User: The target is Mediator of RNA polymerase II transcription subunit 21 from Sagittula stellata, or possibly one domain of it: MGMADDPSPEELRQKQLQGLLEVRQNVEAMIVSLEADLEAVIALANDPDVSEEARDKAFNKLAEIDHNLSQAQALQVQIEDLIAENQAMSSSQQESATSGSD

The starting design is an 81-residue minibinder: KKSKKELYKEIEELFLSNISSFLSAVESFEKSADLFFSSIEDDDDGGKKKSRFSELIDRSLRLAEYYEDSFDSFDFKDLLQ

A model of the two together, with the target as the first chain:
Amino acid sequence: MGMADDPSPEELRQKQLQGLLEVRQNVEAMIVSLEADLEAVIALANDPDVSEEARDKAFNKLAEIDHNLSQAQALQVQIEDLIAENQAMSSSQQESATSGSD
Amino acid sequence: KKSKKELYKEIEELFLSNISSFLSAVESFEKSADLFFSSIEDDDDGGKKKSRFSELIDRSLRLAEYYEDSFDSFDFKDLLQ
């Protein structure tokens, strides 16, 4: 009686795709936030009214933001690869169903 | 036109919103991945996909932790004194 509740392989693939798309959207939002942080820290580093100590802290923060941004961008690439692979599974299944010759 | 105080308050709110939303999305993906792998029997491609999904989840959680730690170590209030 649980067989009617079992998702098909295509339904599971679609759920995975939706999850990947959600993670991708949130990584993109995080990148936007990191770029805004970077802009704010650069503005502080160039602000003539901040102390030399505050300027030094801003420069140290730039390195941290740059590292976080690089990691987020690498994650974005990994997500895009998984999305492409997920969609290739759909095309392969479709190809198997429609391309029976040559 | 925003003051510096208002600008940095908005950055803090954006950070908190982004980290919460990101962790929720990763958790949702982890659940869908668990469901998928519980439904496949014994498959070499399934093992590779599980490993790559686990790596994605691990990297996502580490990014969230590092991003959160980075924000905690940097206090904009000290810079605005």

What is the site like?

Expert: It is a mostly helical surface, mixing leucines, valines and alanines with polar and charged side chains. The binder has two main helices and begins without a reliable placement on the target. All structures and binding changes here come from computation, not experiment. Each trial is compared with the template, the best design so far.

User: What do I19G, S21Y and R52D do together?

Expert: They reduce predicted binding. Positions 19 and 21 lie in the binder's first helix and 52 in its second. Neither design docks convincingly, so contacts cannot say which edit is responsible.

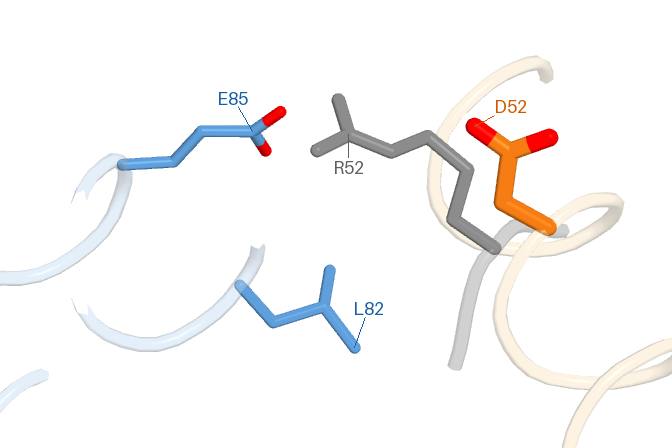
R52D near target Leu82 and Glu85, with the old side chain gray, the new one orange and target residues blue. Each close-up shows one of several predicted models, with close polar atoms joined by dashes; the text goes by what most predictions agree on, which may be fewer bonds.

User: And R52Q alone?

Expert: Predicted binding is unchanged. Glutamine removes the positive charge while staying polar, but the binder's placement remains uncertain.

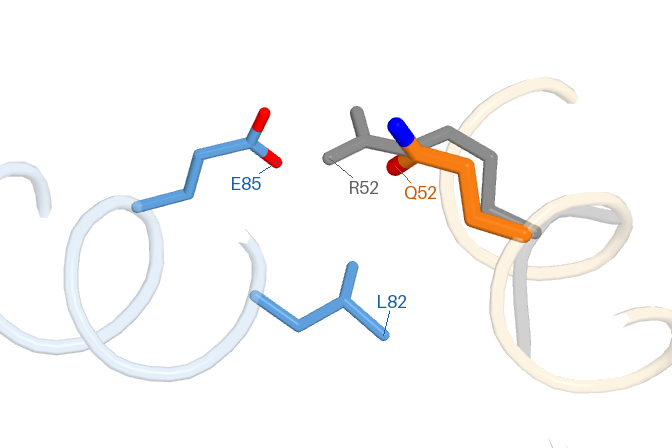
R52Q near target Leu82 and Glu85.

User: How about R52I, F53N and D78Y?

Expert: These leave predicted binding about the same. The second helix trades a charge for a hydrophobic group and a ring for an amide, while the tail loop gains a ring. No dependable pose emerges.

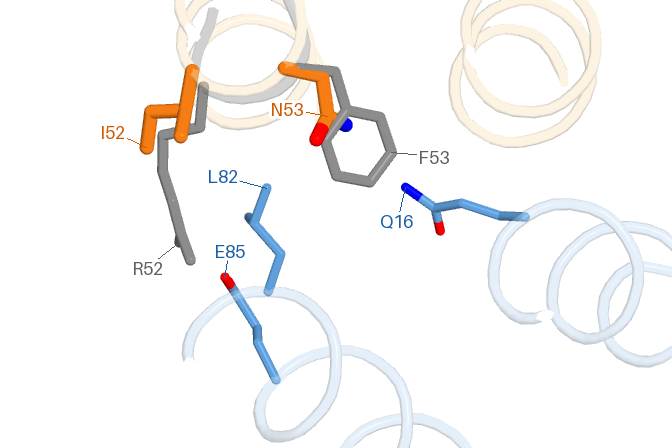
R52I and F53N with target Gln16, Leu82 and Glu85.

User: What happens with L14Q, F36W and L63K?

Expert: Predicted binding is reduced. A leucine in each helix becomes polar or charged, and a first-helix ring grows. Lost hydrophobic surface may matter, but there are no trustworthy contacts to check.

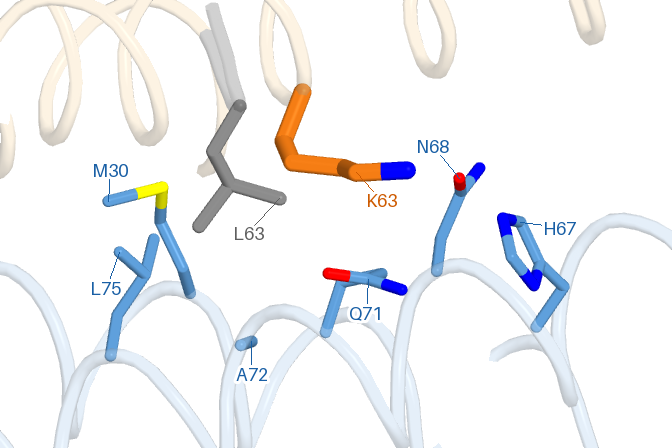
L63K among target Met30, His67, Asn68, Gln71, Ala72 and Leu75.

User: What about D78Y by itself?

Expert: It makes no real difference to predicted binding. Replacing this loop acid with an aromatic residue leaves the pose unresolved.

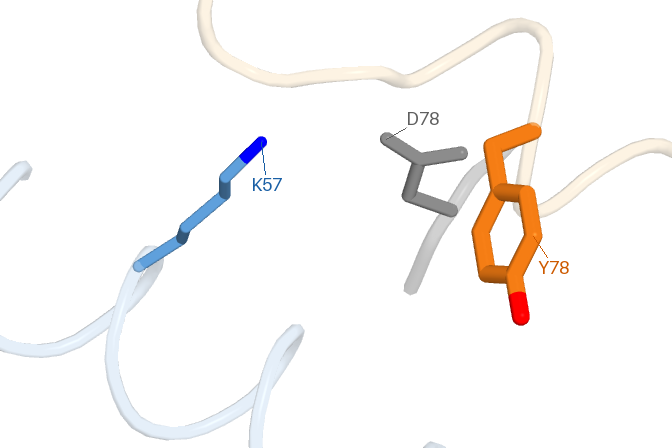
D78Y beside target Lys57.

User: And F22V?

Expert: This edit reduces predicted binding. Valine offers less surface than phenylalanine and is less suited to a helix. Either could hurt the first helix, though neither design has a clear pose.

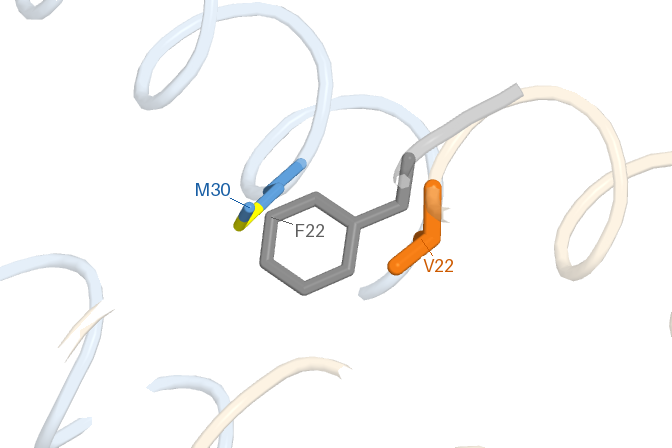
F22V near target Met30, with the old binder laid onto the new pose.

User: How do L35A, F71Y and D78N fare?

Expert: Together they reduce predicted binding. They shorten a first-helix side chain, add a hydroxyl in the second helix and neutralize a loop charge. With docking still uncertain, the cause is unclear.

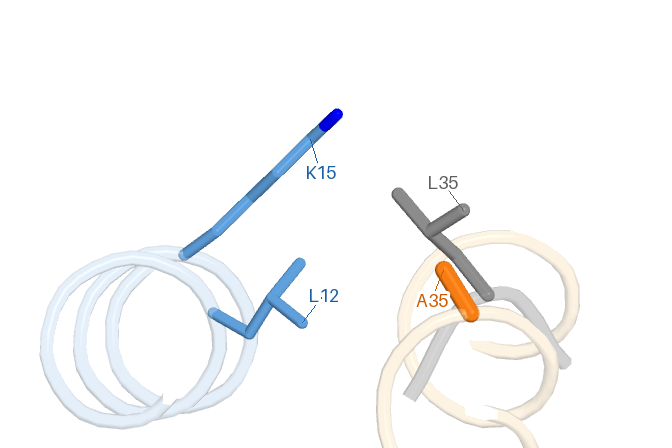
L35A near target Leu12 and Lys15.

User: What does A25H do?

Expert: Predicted binding is reduced. A polar ring replaces a methyl group in the first helix. Crowding is conceivable, but no reliable contacts show it.

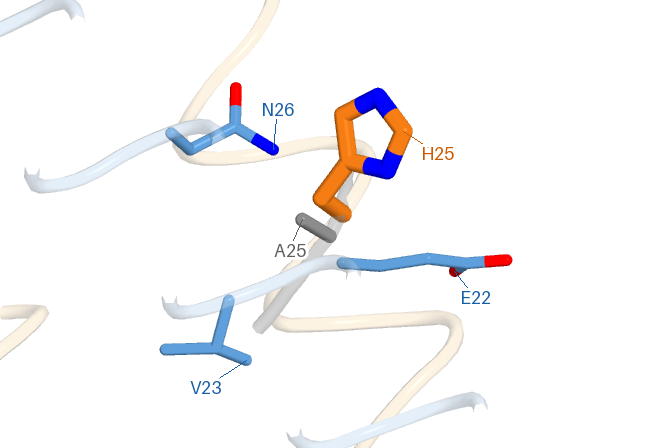
A25H with target Glu22, Val23 and Asn26.

User: And F29K?

Expert: The edit reduces predicted binding. Lysine puts a flexible, charged chain where the first helix has a hydrophobic ring, perhaps removing useful packing surface. The pose stays uncertain, and the starting design is still the template.

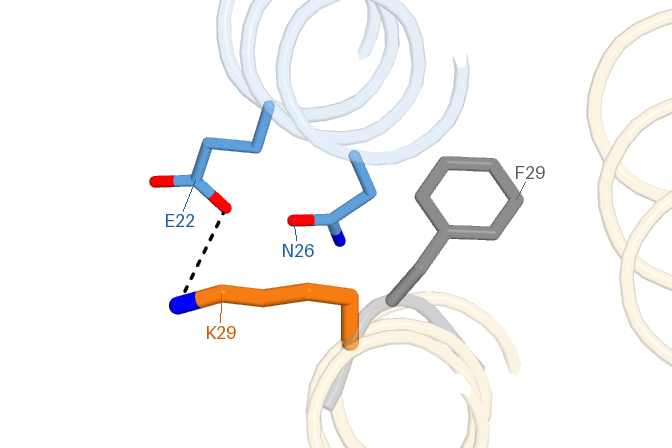
F29K near target Glu22 and Asn26, with the old binder laid onto the new pose.

User: What comes of Y66S?

Expert: Predicted binding is improved. The binder now takes a credible pose, with Ser66 in its second helix hydrogen bonding to target Asn68. Serine holds its hydroxyl close to the backbone, so it may allow an approach that tyrosine's ring obstructs. Y66S enters the template.

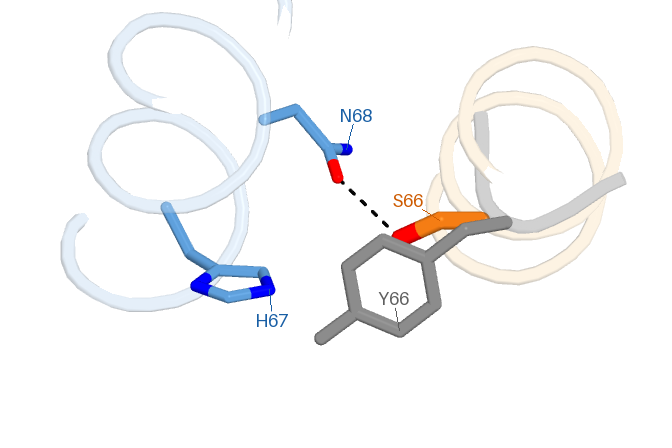
Y66S beside target His67 and Asn68.

User: What about F15G?

Expert: It greatly improves predicted binding and is carried forward. Both phenylalanine and glycine only graze target Ser33 from this first-helix position, so the changes lie elsewhere. Binder Ile11 now packs against target Ala36 and Asp37, and binder Asn18 against Met30. Hydrogen bonds from binder Ser21, Lys49 and Tyr67 to target Asn26, Gln16 and Asp37, respectively, disappear. Removing the ring probably lets the helix settle into a better fit, outweighing those bonds and glycine's usual cost in a helix.

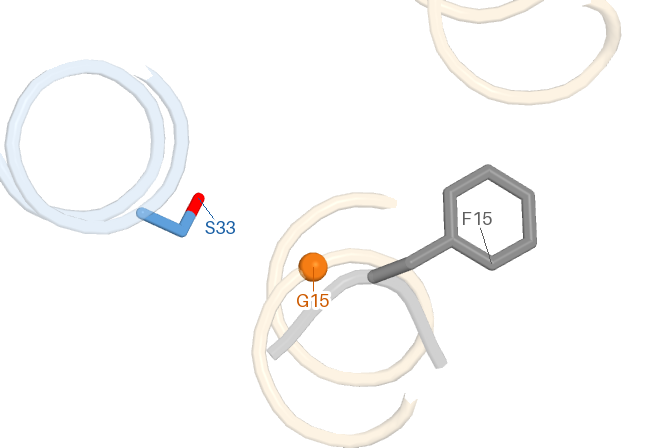
F15G beside target Ser33.

User: How do L14M, A25V and F74I turn out?

Expert: Predicted binding is sharply reduced, and the pose becomes unreliable. In the template, binder Leu14 rests on target Ser33, Ala25 on Glu22 and Val23, and the loop's Phe74 on Lys57, Ala58 and Lys61. All the replacements are hydrophobic, which suggests that shape matters too, though no single edit can be blamed.

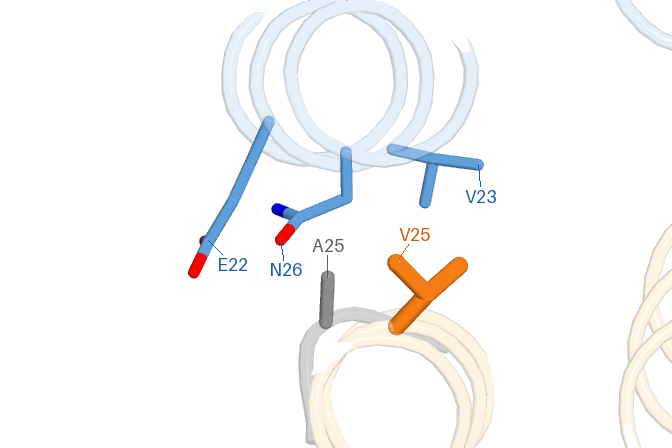
A25V with target Glu22, Val23 and Asn26, the variant laid onto the template's pose.

User: And L79V?

Expert: Predicted binding is essentially unchanged. In the tail loop, leucine lies against target Ala54 and Lys57, whereas valine meets Leu44 and Ala54. Binder Ser21 also regains its bond to target Asn26, and binder Leu35 reaches Leu12. The loop seems to accommodate either side chain, and the template keeps leucine.

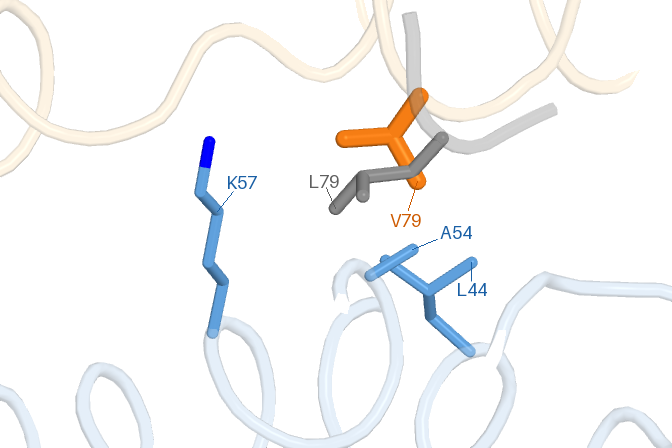
L79V with target Leu44, Ala54 and Lys57.

User: What is the effect of L63S?

Expert: A large reduction in predicted binding. Binder Leu63, in the second helix, nestles among target Met30, Asn68, Gln71, Ala72 and Leu75, and with serine there is no convincing pose. A small polar group probably leaves that largely hydrophobic patch unfilled. The earlier loss in the trial containing L63K fits this reading.

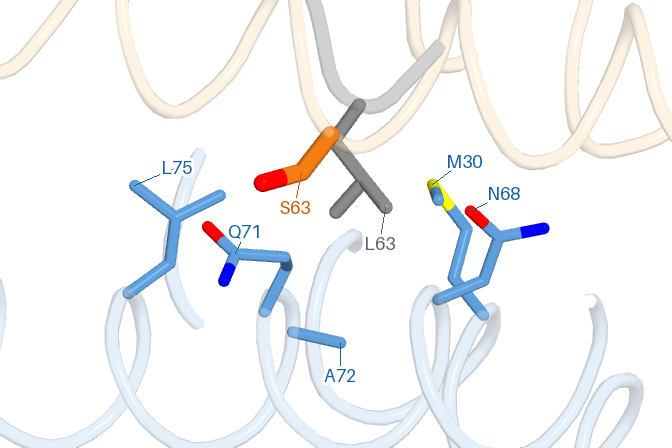
L63S with target Met30, Asn68, Gln71, Ala72 and Leu75, the variant laid onto the template's pose.

User: What about F22I, A25Y and F76L?

Expert: The combination strongly reduces predicted binding, and the binder loses its defined placement. In the template, Phe22 covers target Asn26, Val27 and Met30, Ala25 sits against Glu22 and Val23, and the loop's Phe76 touches Leu44. Losing the ring at 22 or crowding position 25 would fit the earlier F22V and A25H results, but this trial cannot separate them.

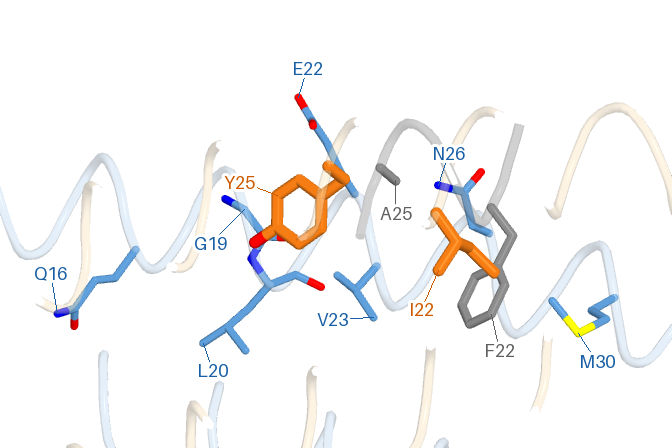
A25Y and F22I with target Gln16, Gly19, Leu20, Glu22, Val23, Asn26 and Met30.

User: And F36Q, S73K and F76L?

Expert: Predicted binding is improved, and all three join the template. Binder position 36 exchanges packing on target Leu12 for a hydrogen bond to Gln16, a natural partner for another amide. At the end of the second helix, Ser73 brushes target Glu64, while Lys73 has no lasting contact. Position 76 shifts from target Leu44 to Lys57.

Elsewhere, binder Phe74 gains packing on target Asn60 and Glu64, Ser21 bonds to Asn26, and Ser70 loses its bonds to Lys61. The credit cannot be divided, but F76L is evidently compatible with a good predicted fit.

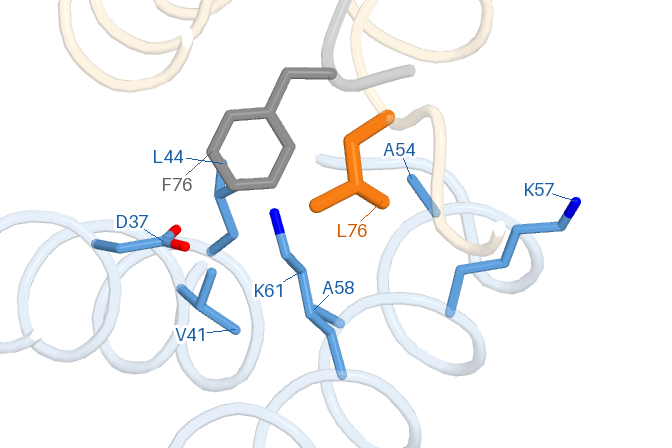
F76L with target Asp37, Val41, Leu44, Ala54, Lys57, Ala58 and Lys61.

User: What do G15F, V26I and Q36Y do?

Expert: They reduce predicted binding by a wide margin. Binder Gly15 and Val26 lightly touch target Ser33 and Val23, and their larger replacements hold no steady contact. Tyr36 packs on target Leu12 and Gln16 in place of the hydrogen bond.

Binder Tyr8 loses its bond to target Lys61, Leu14 leaves Ser33, and Asn18 comes off Met30. New contacts, including a salt bridge from binder Asp78 to target Lys57, do not compensate. The restored ring at 15 is a likely contributor, given the F15G result, though it is not isolated here.

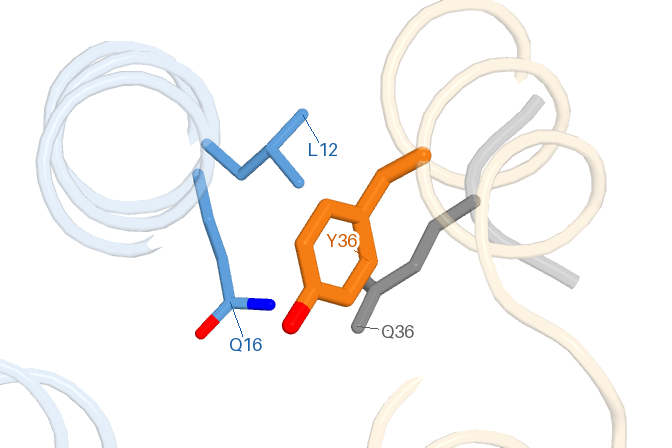
Q36Y with target Leu12 and Gln16.

User: How does Q36M compare?

Expert: Predicted binding stays about level. Methionine packs against target Gln16 instead of hydrogen bonding to it. Binder Tyr67 takes over from Asn18 in packing on target Met30 and loses its bond to the Leu34 backbone. The hydrogen bond at 36 thus appears replaceable, and the template retains glutamine.

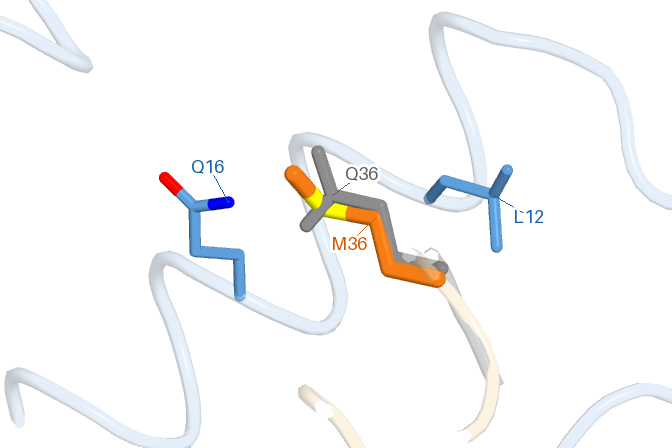
Q36M with target Leu12 and Gln16.

User: And S21Y on its own?

Expert: It leaves predicted binding unchanged. Binder Ser21 hydrogen bonds to target Asn26, whereas tyrosine makes only glancing contact. That bond seems to contribute little, and the template stays as it is.

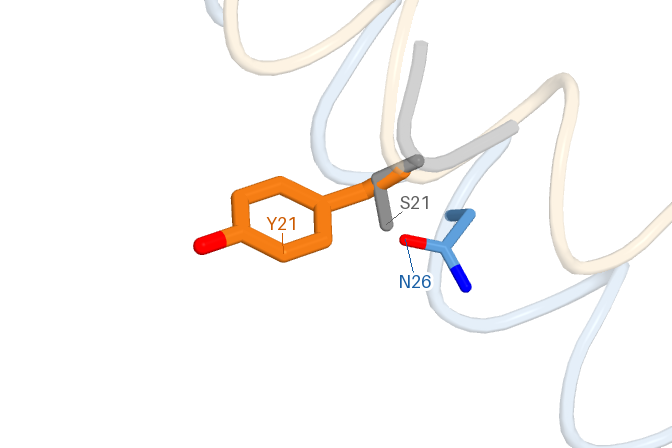
S21Y beside target Asn26.

User: Which design is best overall, and what does this target want?

Expert: The best carries F15G, F36Q, Y66S, S73K and F76L, with a confidently modelled interface and predicted binding greatly improved over the start: KKSKKELYKEIEELGLSNISSFLSAVESFEKSADLQFSSIEDDDDGGKKKSRFSELIDRSLRLAESYEDSFDKFDLKDLLQ

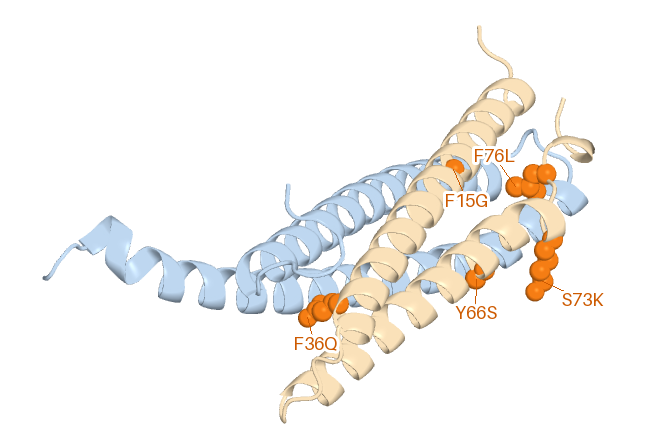
The whole final complex, with the target pale blue, the binder pale orange and side chains that differ from the start as orange spheres.

The predictions favor hydrophobic packing from both binder helices. Leucine at 63 has the clearest support, filling the patch around target Met30, Ala72 and Leu75. Phe22 also meets Met30, while Phe29 covers target Gly19, Leu20 and Val23. Binder Ile11, Leu14, Phe53 and Leu56 extend the packing, and the tail's Phe74, Leu76, Leu79 and Leu80 lie along the target between Leu44 and Glu64.

Small residues are favored where the helices appear to need room: glycine at 15, alanine at 25 and serine at 66, which bonds to target Glu64 and Asn68. Binder Asn18 and Tyr67 bond to target Ser33, Tyr8 to Lys61 and Arg59 to Gln78. Salt bridges join binder Lys4 to target Asp47 and Arg52 to Glu85, although the trials do not establish their value. Positions 21, 36 and 79 tolerate some variation.

The predictions argue against bulky rings at 15, 25 and 66, a polar residue at 63, and replacing the phenylalanines at 22 and 29 with valine and lysine. The single-edit evidence at 22, 25 and 29 is less certain, since it comes from designs without a reliable pose.